User: The target is an intracellular sulfur oxidation DsrE/DsrF family protein from Hyphomicrobiales.

Target sequence: MKRNLAACAMACIHLAITIPLSTPALAQDLNASGLHIDVPVKVRDSRVAFNMDHLAFNGDQSIGLTYMQLMLKNYRASGAKLEIIAVFHGAIGYLLLDDAAYNRARKTNRGNPYKDEILDLQKQGVRFEECGQTARNNGWVNADLIPGVLVNSGANLRLVQLQQDGFAEIHP

Starting binder: MRELYIEALGITIPITYDPDDPESLDRRLARLYDQLEDEEERERFVEAVRRLAEEYEGNAAAHSAAISFLKKS

Computed backbone of the complex, before any changes:
Amino acid sequence: MKRNLAACAMACIHLAITIPLSTPALAQDLNASGLHIDVPVKVRDSRVAFNMDHLAFNGDQSIGLTYMQLMLKNYRASGAKLEIIAVFHGAIGYLLLDDAAYNRARKTNRGNPYKDEILDLQKQGVRFEECGQTARNNGWVNADLIPGVLVNSGANLRLVQLQQDGFAEIHP
Amino acid sequence: MRELYIEALGITIPITYDPDDPESLDRRLARLYDQLEDEEERERFVEAVRRLAEEYEGNAAAHSAAISFLKKS
């Protein structure tokens, strides 16, 4: 099978250019802008798996990491509990590498510039998992990963397991 | 949050940053650099950062970030 979805170039920001009215608003800020919400969403205790398998960036920012930050903020404001497990595989798997392995994989000498954001998300309770098959395919071992990143035996089966366990899935 | 723009590779590339954020803009430049896999594109990006340092001497944050990024190049 030769058609994998991992080959999307950075140029595809398909309708991310939306309205300047999309401020990073709490619910009260939306009303101040004159915007009316017709379909309110009630936030309740949730378990969410992030399927991270391709290069999805808005400029320098990882869309998936940004969504995790926004969800954590929204759930804290609501008082609802949120459990996030982020499963990395495919083309984006390098994002969880610690500095030395990241430098080798990306041919750079500056370390992993996403590491501090990932560590901060871990402090907020996000659990990061690297696909063991992705790691094997790239010659990465556990010590090559950012501290606290776990290795599962395979991302696709892990994502099925998470859905069977009641995790909603977001595929950024 | 503010936006900074880099003219590179025939396009304008946005960088979103917080002027009060202790995290360095150089980390955001490194993220953009690392997304480029072609050496010629990377060389052009470094040159664009060099122009940023010269053009934005009056913007302390942008200038400092450009210099920090270039020191490691």
């Amino acid at each position: 099978m030769k058609r994998n979805l991992a080959a999307c170039a950075m140029a595809c920001i398909h309708l991310a250019i939306t309205i300047p009215l999309s401020t990073p608003a709490l619910a009260q800020d939306l009303n101040a802008s004159g915007l009316h919400i017709d379909v309110p969403v009630k936030v309740r205790d949730s378990r969410v798996a992030f399927n991270m398998d391709h290069l999805a960036f808005n400029g320098d920012q990882s869309i998936g990491l940004t969504y995790m930050q926004l969800m954590l903020k929204n759930y804290r404001a609501s008082g609802a509990k949120l459990e996030i497990i982020a499963v990395f595989h495919g083309a984006i798997g390098y994002l969880l590498l610690d500095d030395a392995a990241y430098n080798r994989a990306r041919k750079t000498n500056r370390g992993n510039p996403y590491k501090d954001e990932i560590l901060d998300l871990q402090k907020q309770g996000v659990r990061f998992e690297e696909c063991g098959q992705t790691a094997r395919n790239n010659g990465w071992v556990n010590a090559d990963l950012i501290p606290g990143v776990l290795v599962n035996s395979g991302a696709n089966l892990r994502l099925v397991q998470l859905q069977q366990d009641g995790f909603a899935e977001i595929h950024p | 949050m503010r936006e900074l723009y880099i003219e590179a590779l025939g396009i304008t590339i946005p960088i979103t940053y917080d002027p009060d954020d202790p995290e360095s803009l150089d980390r955001r430049l490194a993220r953009l650099y690392d997304q480029l896999e072609d050496e010629e594109e990377r060389e052009r990006f470094v040159e664009a950062v060099r122009r940023l340092a010269e053009e934005y001497e009056g913007n302390a944050a942008a200038h400092s970030a450009a210099i920090s990024f270039l020191k490691k190049s």

Advisor: Every structure and binding outcome here is computed, and none is measured.

User: Is this binder improved by R31G?

Advisor: It appears not; predicted binding worsens sharply. R31, on binder helix 1, forms salt bridges with target D60 and E117, lies against P113 and Y114, and hydrogen-bonds to the P113 backbone. Glycine removes that side chain, and no reliable pose remains.

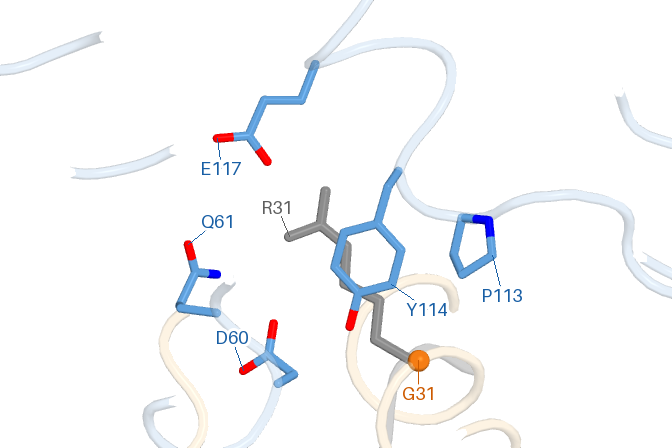
R31G is shown with the old side chain gray, the new residue orange, and target D60, Q61, P113, Y114 and E117 blue. Here and below, any dashes link polar atoms that lie close in one sampled model; the text goes by what most predictions agree on, which may be fewer bonds.

User: Does R31V favour or disfavour binding?

Advisor: It strongly disfavours predicted binding, leaving the binder's placement uncertain. Valine is short and uncharged, so it presumably cannot replace arginine's reach to target D60 and E117.

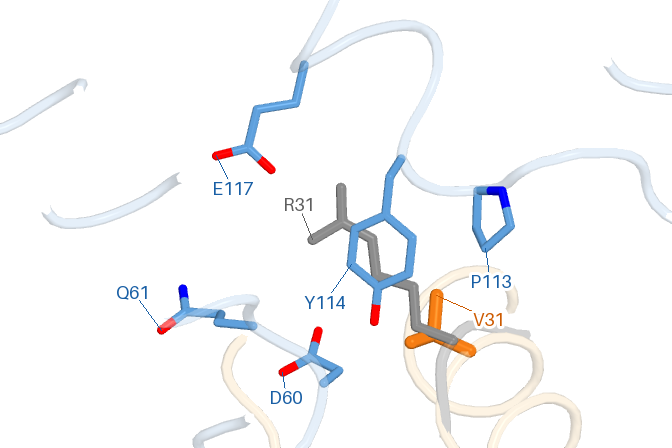
R31V is shown with target D60, P113, Y114 and E117.

User: Does I15A/R31H/Y33V/E37Q retain, exceed or fall short of the binding of the template, the best design so far?

Advisor: It is predicted to fall far short, with no dependable pose. In the template, E37 pairs with target R106, Y33 grazes target R110, and I15 has no stable contact. Losing R31 could suffice, but the substitutions are not separated.

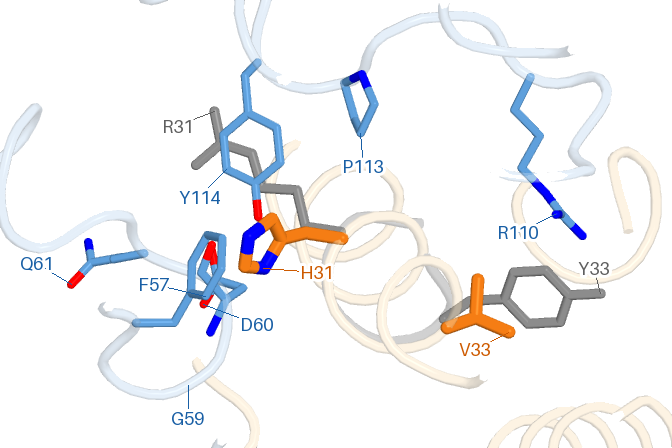
R31H/Y33V is overlaid on the earlier pose, near target D60, R110, P113 and Y114.

User: If the binder carried R31Y, would binding get stronger?

Advisor: No, it is expected to weaken greatly, and no convincing complex forms. Tyrosine offers bulk for target P113 and Y114 but no charge for D60 and E117, suggesting that size alone is insufficient.

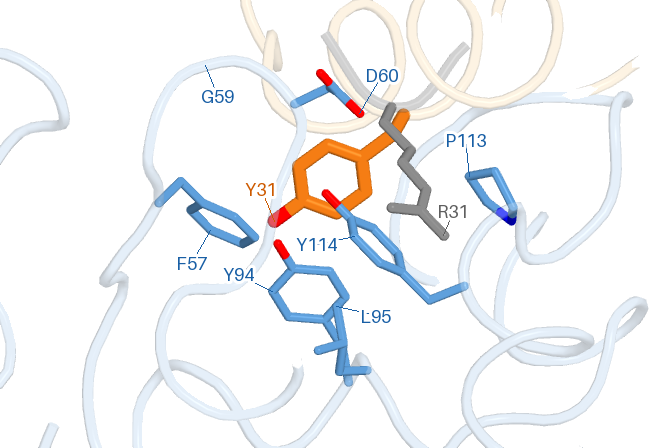
R31Y is overlaid on the earlier pose, near target F57, D60, P113 and Y114.

User: Is R28V something I'd regret ordering?

Advisor: No, it improves predicted binding and becomes the template. On binder helix 1, valine still rests against target D60 but gives up arginine's salt bridge to it. That bridge seems dispensable here, though the contacts do not explain the gain.

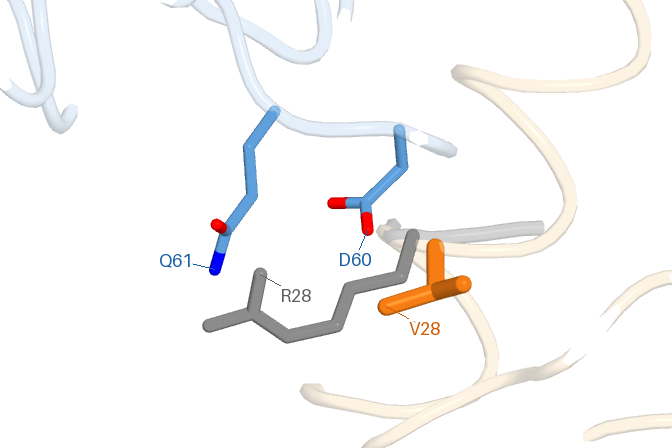
R28V is shown with target D60 and Q61.

User: Suppose R2K were present. Would this be a poorer binder?

Advisor: No, it is predicted to be about as good. Neither residue, on binder strand 1, steadily touches the target. Binder D34 gains a hydrogen bond to target T108 without evident benefit, and the template stays.

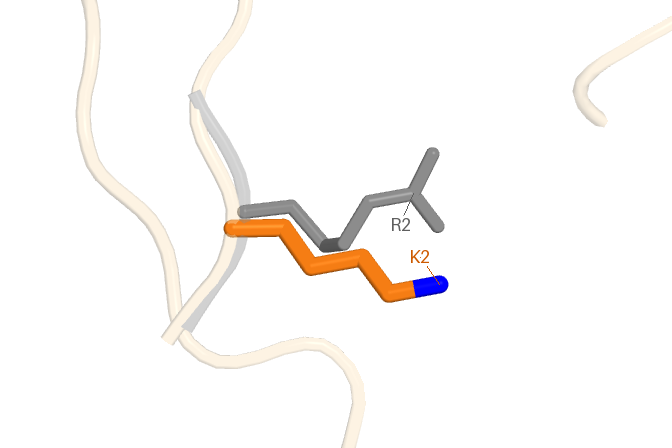
R2K is shown with the old binder overlaid on the new pose and no target residue nearby.

User: Does A30S/K72N improve the binder?

Advisor: It appears not; predicted binding barely changes, so neither is kept. Binder S30 preserves alanine's contact with target P113 and adds packing and a hydrogen bond to R110. On helix 3, N72 keeps lysine's contacts with target N109 and R110, adding a backbone hydrogen bond to R110. Such polar bonds may only repay the cost of displacing water.

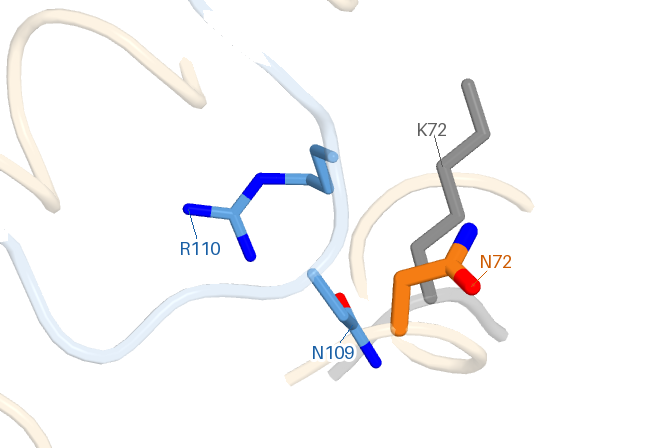
K72N is shown with target N109 and R110.

User: Does R27Q/A30E/R31A/K72M favour or disfavour binding?

Advisor: It heavily disfavours modelled binding, and the pose becomes unreliable. In the template, R27 and A30 lie against target P113, while K72 meets target N109 and R110. Removing R31's salt bridges is the likeliest cause, though the other substitutions may contribute.

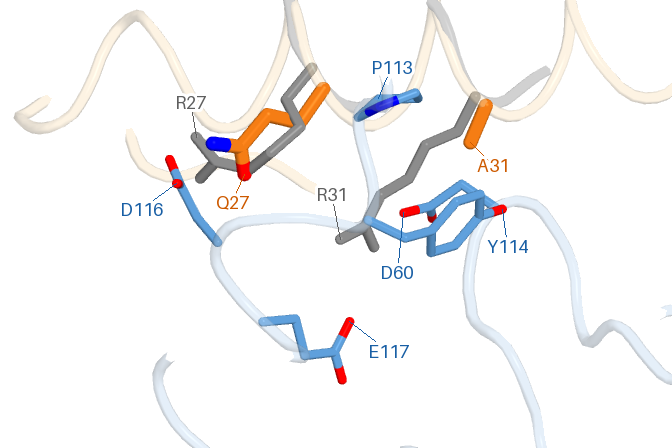
R27Q/R31A is overlaid on the earlier pose, near target D60, P113, D116 and E117.

User: Does L32F/Q35M/S73G match, exceed or fall short of the template?

Advisor: Its predicted binding falls short. Binder F32 covers target G59 and D60 as leucine does. M35 keeps target F57 and touches D60, but loses glutamine's hydrogen bond to the G59 backbone. G73 loses serine's hydrogen bond to target R110, and binder R27 slips off target P113. The lost hydrogen bonds may matter, but no substitution is isolated.

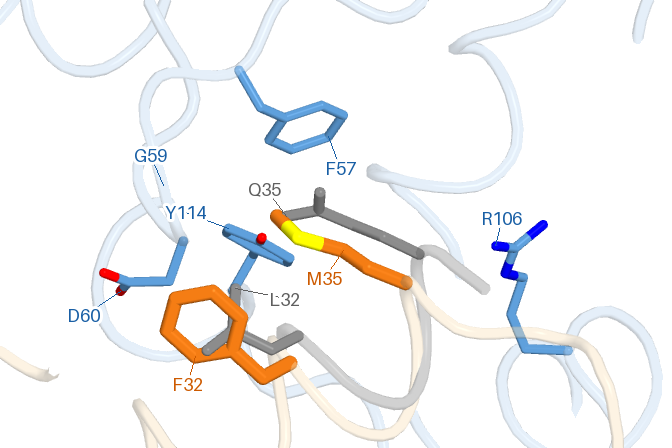
L32F/Q35M is shown with target F57, G59 and D60.

User: Would binding get stronger with E3R/A65G?

Advisor: Yes, it is predicted to strengthen, and both join the template. Neither position, on binder strand 1 and helix 3, has a lasting target contact before or after, and binder A30 loses its packing against target P113. The contacts leave this gain unexplained.

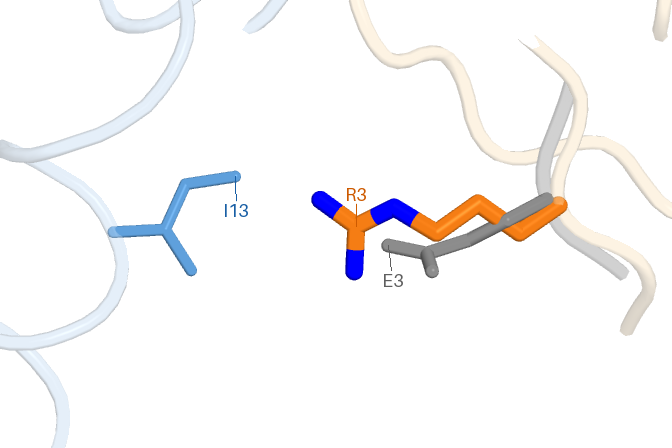
E3R is shown with target I13, the old binder overlaid on the new pose.

User: Would I regret ordering L32A/D34G/E37H/E41D?

Advisor: Probably; predicted binding gets much worse, with no trustworthy pose. In the template, L32 covers target G59 and D60, D34 hydrogen-bonds to target Y102, and E37 pairs with target R106; E41 has no steady contact. Removing acidic groups near R106 and putting flexible glycine in helix 1 could both hurt.

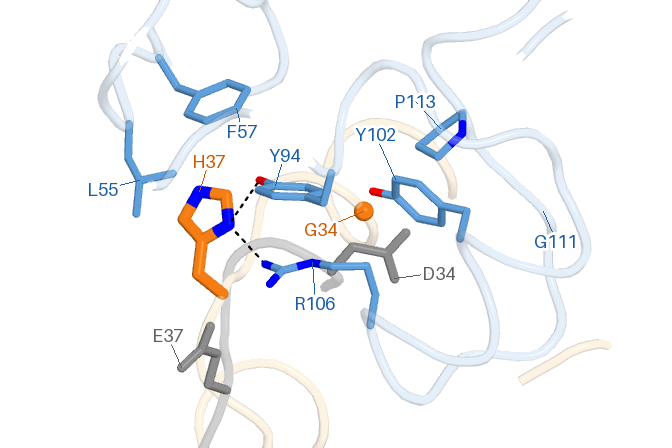
D34G/E37H is shown with target F57, Y102 and R106.

User: Suppose the current template carried R2K. Would it bind more poorly?

Advisor: No, about as well in the prediction. Both positive side chains lack a stable target contact, and the template keeps R2.

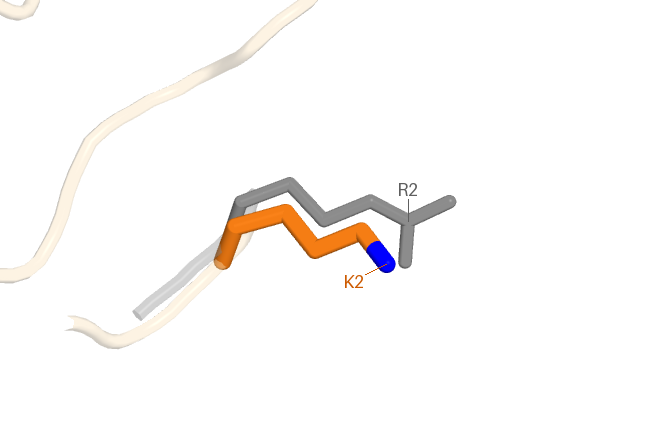
R2K is shown with no target residue close enough to draw.

User: Is the binder improved by R27Q/R31V/Q35K/E41A?

Advisor: It appears not; computed binding drops steeply, and the binder cannot be placed reliably. Binder R27 only brushes target P113 and E41 has no steady partner, whereas Q35 engages target F57 and G59. R31V, already damaging alone in the starting design, may account for the drop.

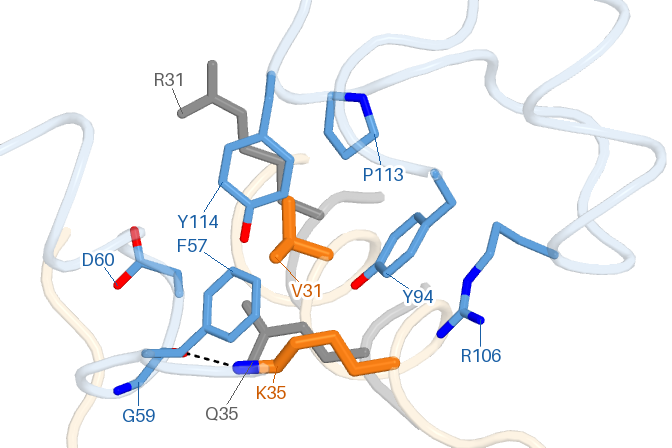
R31V/Q35K is shown with target F57, G59, D60 and Y114.

User: Does V28R/E39P/E57R favour or disfavour binding?

Advisor: It favours predicted binding, and all three are carried forward. The pose shifts: binder R28 regains its salt bridge to target D60 as R31 loses its own, while binder I15 packs against D60 and T16 hydrogen-bonds to it. Binder positions 39, in helix 2, and 57, in a loop, have no steady contact either way. Since valine won earlier, the restored arginine cannot simply take the credit.

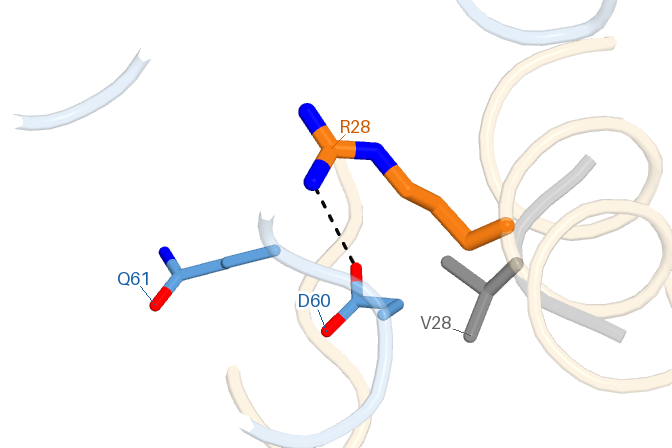
V28R is shown with target D60 and Q61.

User: Does E7K/S24D/D26E/H63Y retain, exceed or fall short of the template's binding?

Advisor: It is predicted to exceed it and becomes the template. These positions, on binder strand 1 and helices 1 and 3, make no stable target contact before or after, and binder I15 and T16 lose their hold on target D60. Nothing in the contacts accounts for the improvement.

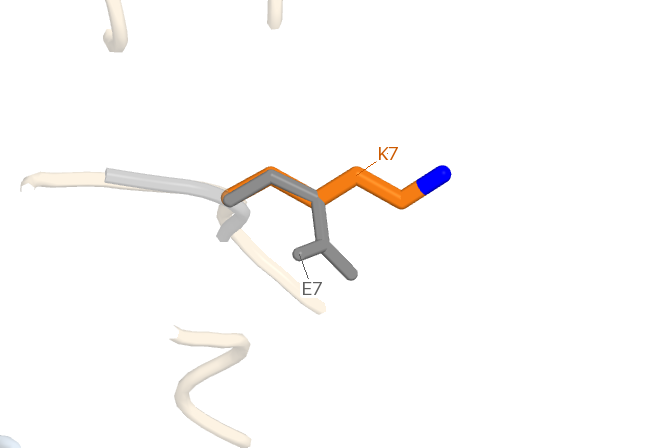
E7K is shown with the old binder overlaid on the new pose and no target residue nearby.

User: If the binder carried A30L/L32R/Q35W/R42Q, would binding strengthen?

Advisor: No, it is expected to weaken severely, with no credible pose. Larger side chains replace A30 against target P113, L32 against target G59 and D60, and Q35 against target F57, possibly crowding the interface. R42Q, in helix 2, may also forfeit hydrogen bonds to the backbone of target R106 and K107.

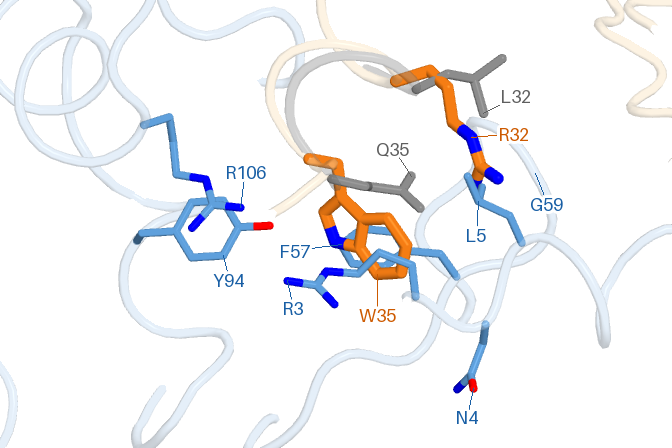
L32R/Q35W is overlaid on the earlier pose, near target F57, G59, Y94 and R106.

User: Is I11V/I15R/K72R a variant I'd regret ordering?

Advisor: Probably; predicted binding is far worse. On binder strand 2, position 11 still lacks a steady contact, and R15 loses isoleucine's faint touch on target D60. R72 stays against target R110 and adds backbone hydrogen bonds to N109 and R110, while binder R31 loses its hydrogen bond to the target D60 backbone. These modest changes do not clearly explain so large a loss.

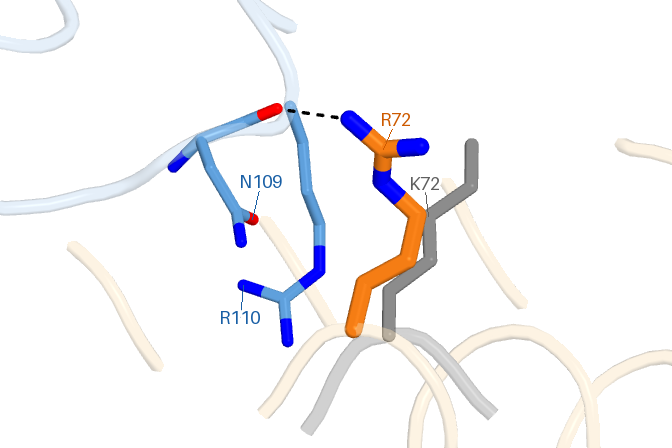
K72R is shown with target N109 and R110.

User: Suppose R28F were present. Would this be a poorer binder?

Advisor: Yes, a much poorer one by prediction, with no settled pose. Phenylalanine cannot form arginine's salt bridge to target D60, but neither can valine, which helped an earlier template. The bulky ring may fit badly, or this template may depend more on the bridge.

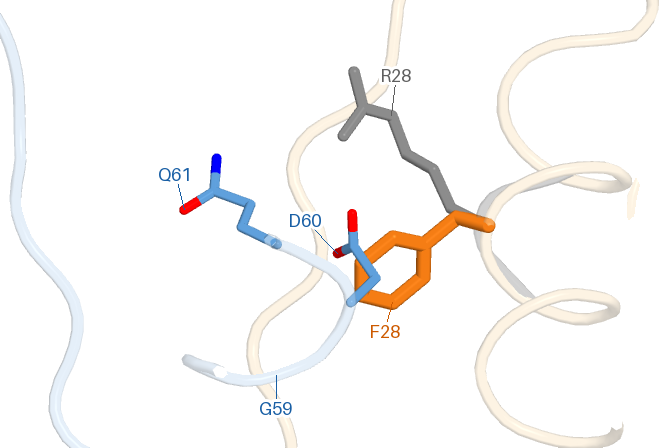
R28F is overlaid on the earlier pose, near target G59, D60 and Q61.

User: Which design is best overall, and what does this target want?

Advisor: The best carries E3R/E7K/S24D/D26E/E39P/E57R/H63Y/A65G. It has a confidently modelled interface and is predicted to bind far better than the start, although none of these substitutions steadily touches the target.

Final binder: MRRLYIKALGITIPITYDPDDPEDLERRLARLYDQLEDPEERERFVEAVRRLAEEYRGNAAAYSGAISFLKKS

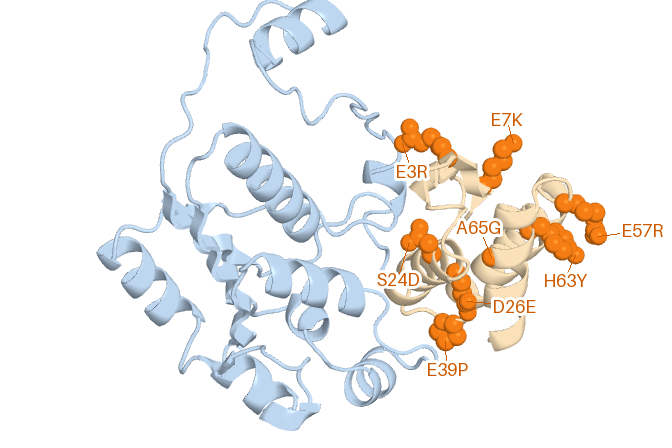
The final complex shows the target pale blue, the binder pale orange, and side chains that differ from the start as orange spheres.

The predictions favour an interface carried by binder helix 1, above all by R31, whose long, positive side chain reaches target D60 and E117 and lies against P113 and Y114. Position 28 accepts arginine or, in an earlier template, valine beside target D60.

Less directly, combined variants support leucine at 32 and glutamine at 35 against the target's F57–D60 loop, acidic residues at 34 and 37 facing target Y102 and R106, arginine at 42 for the nearby target backbone, and a small residue at 30. Binder F69, K72 and S73 meet target R110, with asparagine tolerated at 72.

The predictions argue against replacing R31 or putting phenylalanine at 28 and, more tentatively, against enlarging 32 and 35 or removing the acids at 34 and 37. Extra hydrogen bonds alone do not ensure better predicted binding.